Student: The target is a carrier domain-containing protein from Paenibacillaceae: MSMAAEALTGKVVDIIAGIANRPAAETSAGHSLAEDLGIDSILMLELLARLEEEFGFELEIDDLRPEKLRSVEAVVRFVREKAGS

The starting binder is a nanobody: QVQLQESGGGLVQPGSSLRLSCAASGFEFHKYWMHWVRQAPGKGPEWVSIILSRSGSTNYATSVKGRFSISRDNPSKTLYLQMNSLRPEDSAVYYCARDGYLYFSDGKPVFDYDYRGQGTQVTVSS

Predicted complex (target, then binder):
């Protein structure tokens, strides 16, 4: 994992942890956003908005897929792809 | 307070076009995904279309795809629905709605709104 990829991962984890109102140190790659972190339908919208703003990408309808958004590591991969990393 | 005001409905013949407008106020319109929803007499609400806030990416119900076009103008805080090739089954009250939720069911996104306007009546009759 490159230094740029590590920085991106850290930023995504910080955002997810903030949305979930949990410490970043207690948030791991394997955590489910819904089941483990309690990110519900309202918080999911807030998460997506913060990711667009932080990483400067624009969501498309086809991006809204559960396999891209179900876990911390899935979200990290999704952001890496959208931000052109 | 959130306000959504639809206009542009009317009585038209089959094959006609109409353009609906929705004036938004009381919230940061450019940050919200927006919907059109319609409700015919004696039926439940039917989702028509969505437009995303930043990209302007859109999707449509199968029943209207290719005939209806959703658009938005963020500076004027206005949402639009261009309805072409209107059919009697398009007759309904049309509502502008602000997205408030995203969750997944059966591997598909499910959207839901938190606010809607009073609606505008569209009647397609010979």
């Amino acid at each position: 994992m490159s230094m740029a990829a590590e920085a991106l991962t850290g930023k995504v984890v910080d955002i997810i942890a903030g949305i979930a109102n949990r410490p970043a140190a207690e948030t791991s790659a394997g955590h489910s956003l819904a089941e483990d972190l309690g990110i519900d339908s309202i918080l999911m919208l807030e998460l997506l908005a913060r990711l667009e703003e932080e990483f400067g990408f624009e969501l498309e309808i086809d991006d809204l897929r559960p396999e891209k958004l179900r876990s911390v590591e899935a979200v990290v991969r999704f952001v890496r792809e959208k931000a052109g990393s | 307070q959130v306000q959504l005001q639809e206009s542009g409905g009317g009585l038209v013949q089959p094959g006609s076009s109409l353009r609906l407008s929705c004036a938004a106020s009381g919230f940061e319109f450019h940050k919200y995904w927006m919907h059109w929803v319609r409700q015919a007499p004696g039926k439940g609400p039917e989702w028509v279309s969505i437009i995303l806030s930043r990209s302007g990416s859109t999707n449509y119900a199968t029943s209207v795809k290719g005939r209806f076009s959703i658009s938005r103008d963020n500076p004027s805080k206005t949402l639009y629905l261009q309805m072409n090739s209107l059919r009697p089954e398009d007759s309904a009250v049309y509502y502008c709605a602000r997205d408030g939720y995203l969750y997944f069911s059966d591997g598909k996104p499910v959207f839901d709104y938190d606010y809607r306007g009073q609606g505008t009546q569209v009647t397609v009759s010979s």

How does it sit on the target?

Tutor: Every structure and outcome here is computed, with nothing measured in an assay. Numbering runs sequentially along each chain, without an antibody scheme.

The binder's W33, in CDR1, rests on target L45, L48 and L64. In CDR2, L52 lies against target L59, E60 and I61, while S55 and S57 hydrogen-bond to that stretch. In CDR3, L102 makes a backbone hydrogen bond with target S41, and F104, P109 and F111 gather around target L64. This design is our first template, the running best on which mutations are made.

Student: Characterise the effect of I50V/R54Y on binding.

Tutor: Very unfavourable: predicted binding suffers greatly. In the template's CDR2, I50 grazes target I61, and R54 lies against target E52 and E58. The variant has no reliable placement. Losing a positive charge beside those glutamates may hurt, but the trial cannot separate the mutations.

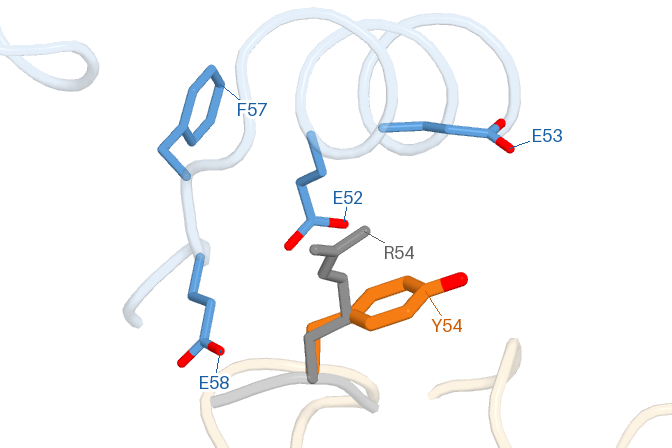
R54Y is overlaid on the earlier pose, with the old side chain gray, the new one orange and target E52, E53, F57 and E58 blue. Each close-up shows one of several predicted models, with close polar atoms joined by dashes; the description keeps to bonds found in a majority of the models.

Student: Following D99T, how does the binder compare with the template?

Tutor: It is predicted to bind better. This CDR3 residue only brushes target L45 before and after, so contacts do not explain the gain. Possibly a neutral threonine suits that hydrophobic neighbour better than a charged aspartate. D99T joins the template.

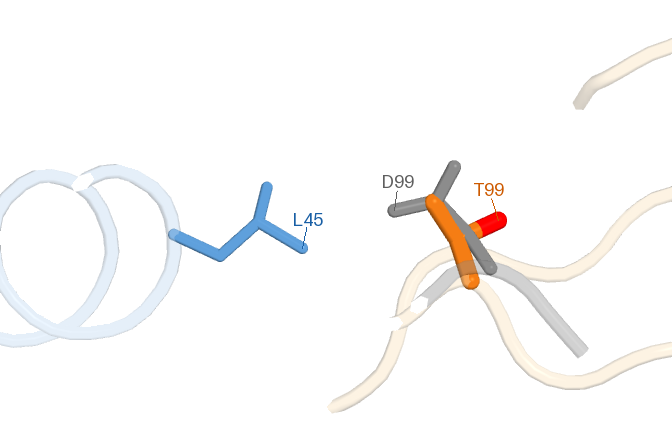
D99T is shown beside target L45.

Student: If L52Y/F104L were made, would binding suffer?

Tutor: Yes, severely, according to the prediction. Binder L52 normally meets target L59, E60 and I61, while F104 covers target L64, R65, P66 and L69. No dependable pose emerges afterwards. Tyrosine may crowd the first patch, or leucine may underfill the second.

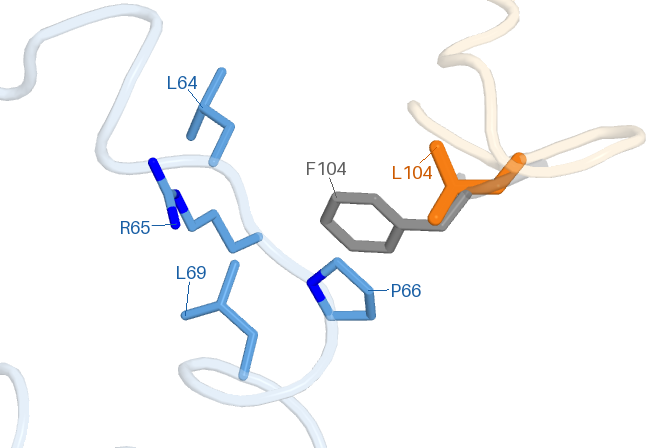
F104L is overlaid on the earlier pose near target L64, R65, P66 and L69.

Student: Does S55N/G100R make the binder stick better?

Tutor: No, modelled binding is far worse. Binder S55 hydrogen-bonds to the backbone of target L59, whereas asparagine merely skims E58. In CDR3, arginine at 100 makes only faint contact with target I42 and L45, much as glycine does. Binder S53 and R54 gain hydrogen bonds to target E52, but S57 loses its bond to target E60, and CDR3 loses packing on target S41 and M44. Either mutation could contribute.

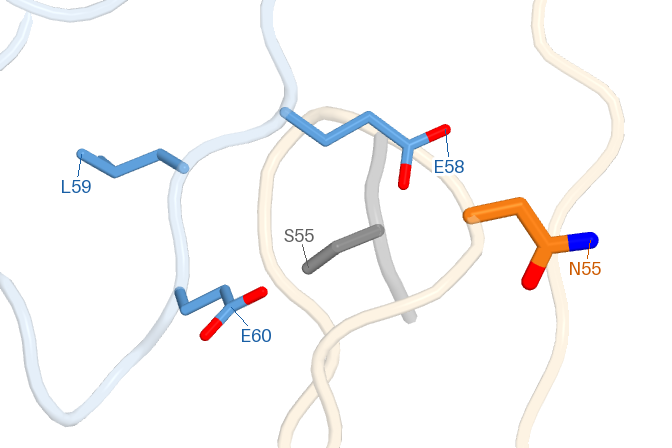
S55N is shown with target E58, L59 and E60.

Student: Does S53D leave binding intact?

Tutor: No, it impairs predicted binding. The CDR2 serine has no consistent target contact, but aspartate puts a negative charge near target E52, and binder R54 loses its packing on target E58. Repulsion from this acidic patch is a plausible cause.

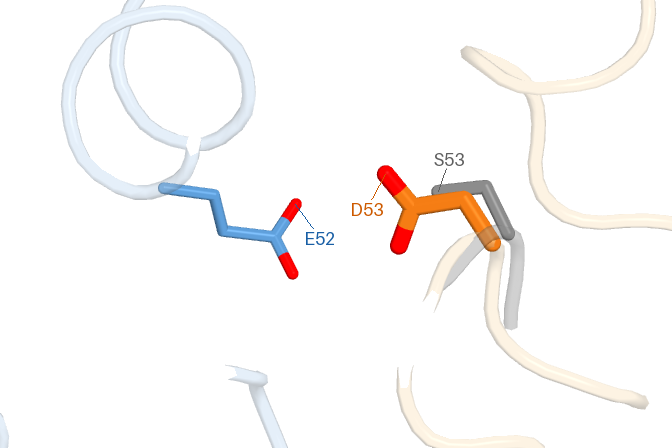
S53D is shown beside target E52.

Student: Tell me what K108E/Y113F does to affinity.

Tutor: It leaves computed affinity about the same. Neither CDR3 position steadily touches the target before or after, which may explain why even a charge reversal is tolerated. Binder I50 and T99 settle against target I61 and L45, respectively, without clear benefit. The template still carries only D99T.

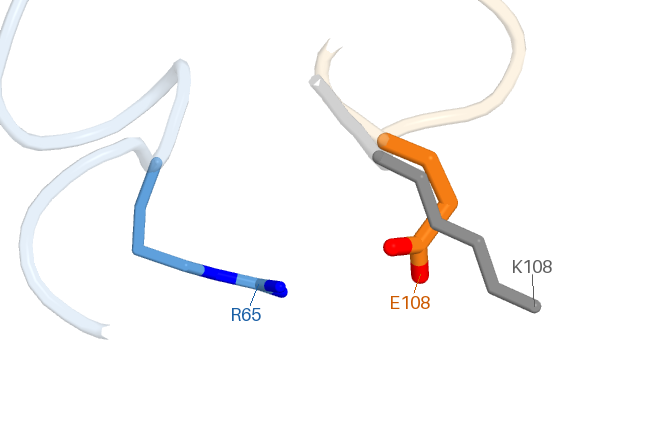
K108E is shown with target R65.

Student: How would you characterise the effect of L102I?

Tutor: Strongly unfavourable for predicted binding. Binder L102 packs against target M44 and L45 and bonds backbone to backbone with S41. Isoleucine keeps that packing and also reaches target L64, but the hydrogen bond disappears. Branching closer to the main chain may disturb how the loop sits.

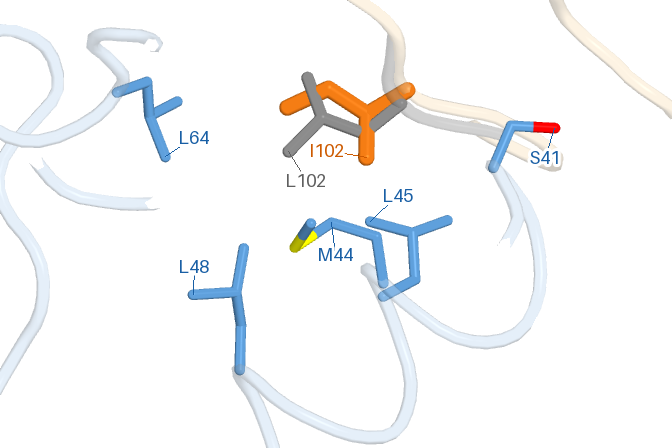
L102I is shown among target S41, M44, L45, L48 and L64.

Student: With L52K/P109F, how does binding compare with the template?

Tutor: It is expected to be much weaker. Binder L52 ordinarily lies along target L59 to I61, and P109 against target L64, but the variant cannot be placed with confidence. Burying lysine's charge could be costly, as could replacing a compact, rigid proline with a bulky aromatic residue.

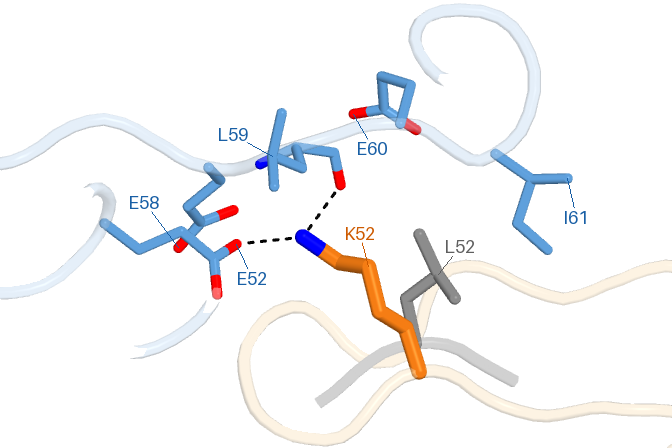
L52K is shown with target E52, E58, L59, E60 and I61.

Student: Would binding suffer with S55G/L102I?

Tutor: Yes, predicted binding falls sharply. Glycine at binder 55 gives up the bond to target L59. Isoleucine at 102 retains a backbone hydrogen bond to target S41 and contact with L45, but leaves M44. Binder S57 also loses its bond to target E60, and Y103 its packing on target S41. Since L102I is harmful alone, glycine's share is unclear.

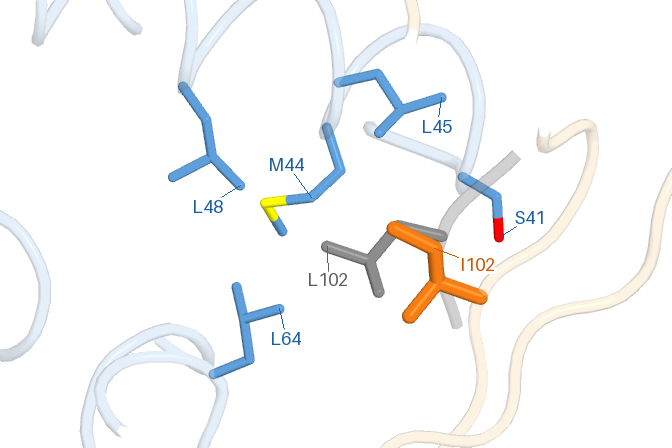
L102I is shown near target S41, M44, L45, L48 and L64.

Student: Does S55N alone make the binder stick better?

Tutor: No, it makes computed binding far worse. Again the bond to target L59 gives way to a glancing contact with E58, and binder S57 loses its bond to target E60. Binder Y101 also slips off target S41, although S53 gains a bond to target E52. The longer asparagine probably cannot fit where serine's short hydroxyl side chain reaches the backbone.

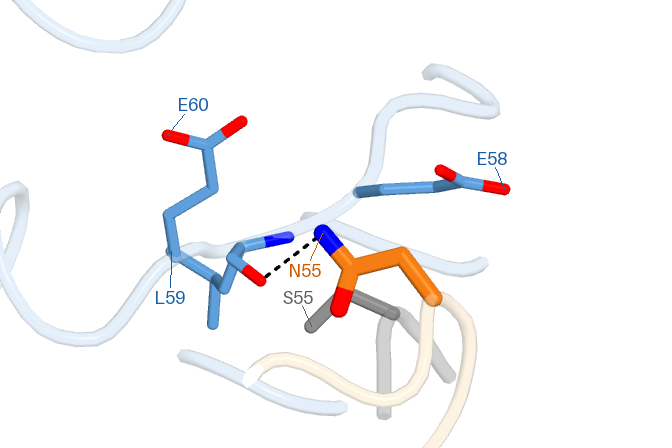
S55N is shown beside target E58, L59 and E60.

Student: Does W33F/F104Y leave binding intact?

Tutor: No, modelled binding is badly impaired. The smaller ring at binder 33 keeps target L45 and L64 but trades L48 for L59. Tyrosine at 104 gains a hydrogen bond to the backbone of target L64 but loses L69. Binder S53 gains a bond to target E52, while S57 loses its bond to target E60. The new bonds seem not to repay the altered fit, though neither mutation is isolated.

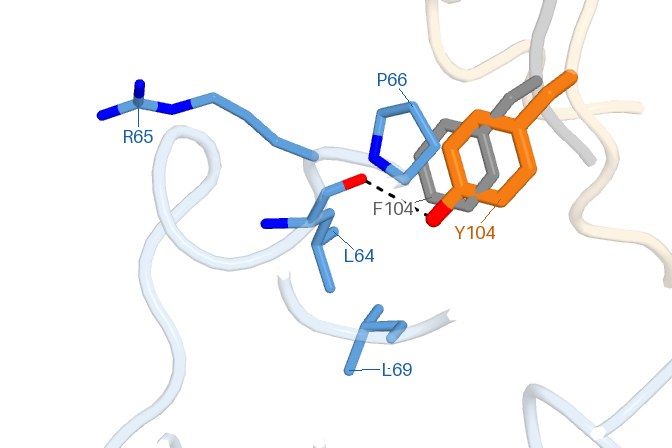
F104Y is shown with target L64, R65, P66 and L69.

Student: What does Y101G/V110K do to affinity?

Tutor: It raises predicted affinity. In CDR3, Y101 rests against target S41 and I42, whereas glycine only grazes them and L45. Binder position 110 has no stable target contact either way. Elsewhere, binder T99 now packs against target L45, and D112 hydrogen-bonds to target S41. Removing the ring may let the loop settle differently, but the lysine could also contribute. Both mutations join D99T in the template.

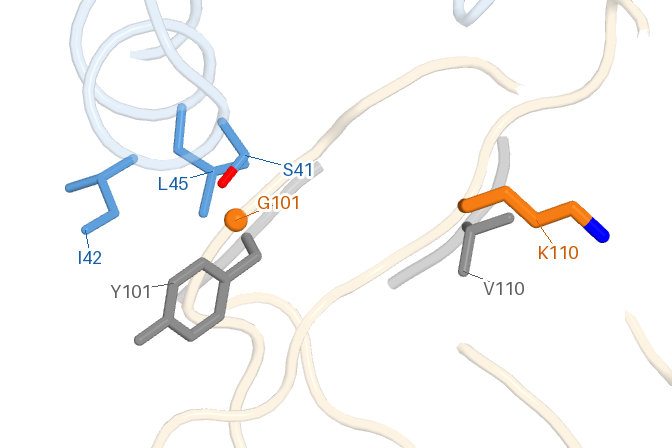
Y101G/V110K is shown with target S41, I42 and L45.

Student: Characterise the effect of L102K/P109L.

Tutor: Very unfavourable: expected binding drops steeply. Template L102 bonds to target S41 and touches M44, while P109 meets target L64. The variant finds no convincing pose. A charge on this hydrophobic surface, or the loss of proline's constraint on the loop, might be responsible.

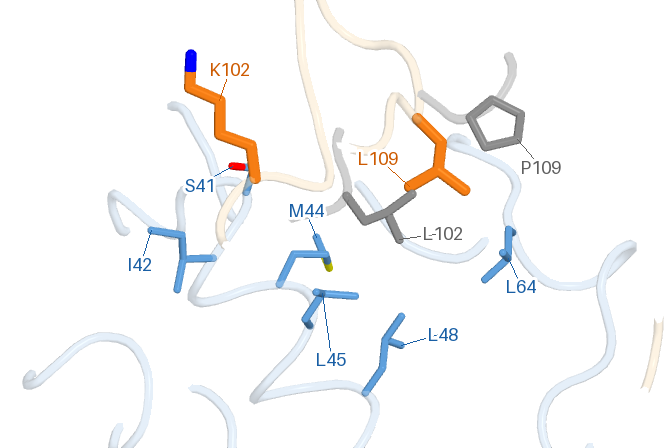
L102K/P109L is overlaid on the earlier pose near target S41, I42, M44, L45, L48 and L64.

Student: Following G101P, how does the binder compare with the template?

Tutor: It is predicted to bind far worse. The glycine only lightly touches target S41, I42 and L45, yet with proline the binder's whole placement becomes uncertain. Proline may forbid a backbone shape that both glycine and tyrosine allow.

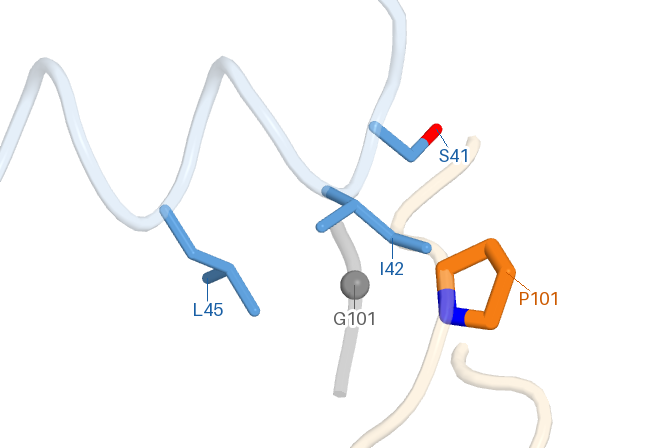
G101P is shown with target S41, I42 and L45.

Student: If W33L were made, would binding suffer?

Tutor: Yes, modelled binding would weaken. The binder's tryptophan spans target L45, L48 and L64, while leucine makes no lasting contact. It is hydrophobic too, but apparently too small to reach this patch.

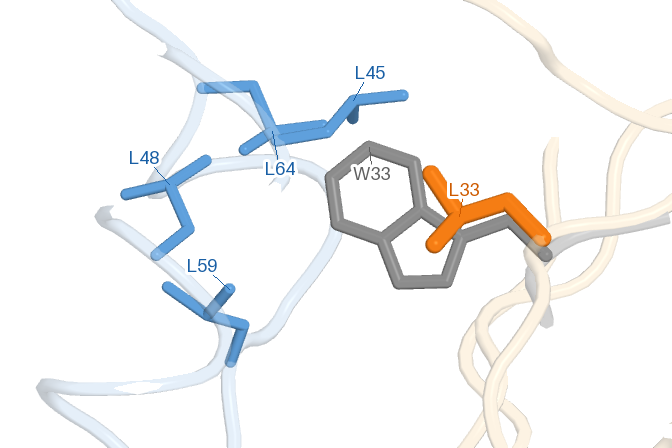
W33L is shown with target L45, L48, L59 and L64.

Student: Does S55E/G101F make the binder stick better?

Tutor: No, predicted binding is much worse. Phenylalanine at binder 101 restores packing on target S41 and I42, but glutamate at 55 loses the bond to target L59 and only brushes E58. Binder R54 and N59 lose their packing on target E52 and I61, respectively, and S57 its bond to target E60. A longer, negative side chain may unsettle CDR2 on this acidic stretch, though G101F could share the blame.

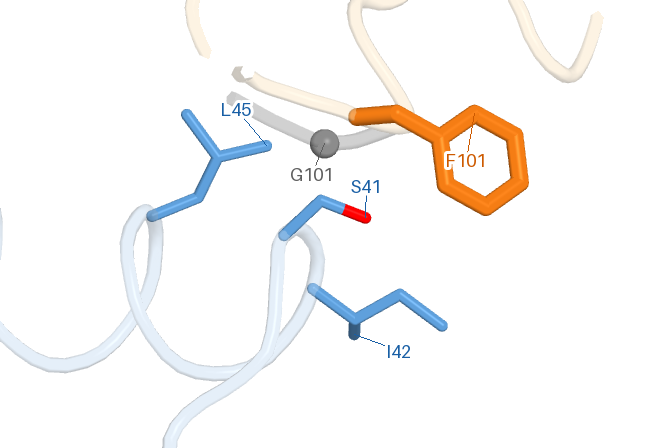
G101F is shown beside target S41, I42 and L45.

Student: Which design comes out best overall?

Tutor: The one carrying D99T/Y101G/V110K, which has a confidently modelled interface and is predicted to bind far better than the start: QVQLQESGGGLVQPGSSLRLSCAASGFEFHKYWMHWVRQAPGKGPEWVSIILSRSGSTNYATSVKGRFSISRDNPSKTLYLQMNSLRPEDSAVYYCARTGGLYFSDGKPKFDYDYRGQGTQVTVSS

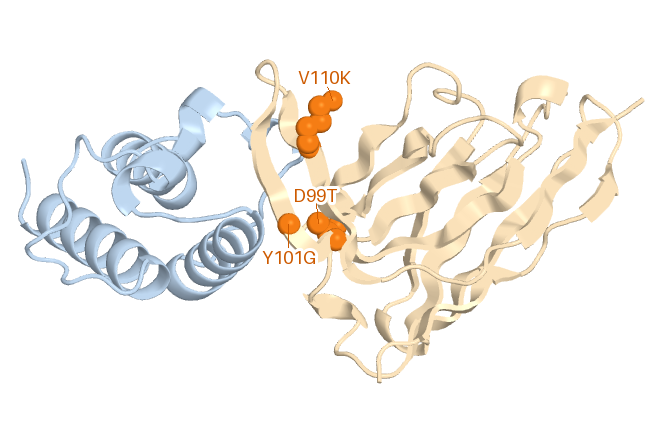
The whole final complex shows the target pale blue and the binder pale orange, with the side chains changed by D99T/Y101G/V110K as orange spheres.

Student: What does this target want from a binder?

Tutor: The predictions favour hydrophobic cover for its leucine-rich surface. On the binder, that means a large aromatic W33, leucine at 102 with its backbone bond to target S41, and F104, P109 and F111 around target L64. Along target E58 to I61, they favour keeping the binder's hydrophobic L52, positive R54 and small hydrogen-bonding S55 and S57. Single mutations support W33, S55 and L102 directly; the case for the others rests on contacts or paired mutations.

They also favour neutral threonine at binder 99, and glycine at 101 together with lysine at 110. They argue against a negative charge at binder 53 beside target E52, proline at 101, a smaller side chain at 33, and even the conservative-looking S55N and L102I, which each cost a hydrogen bond to the target's backbone when made alone.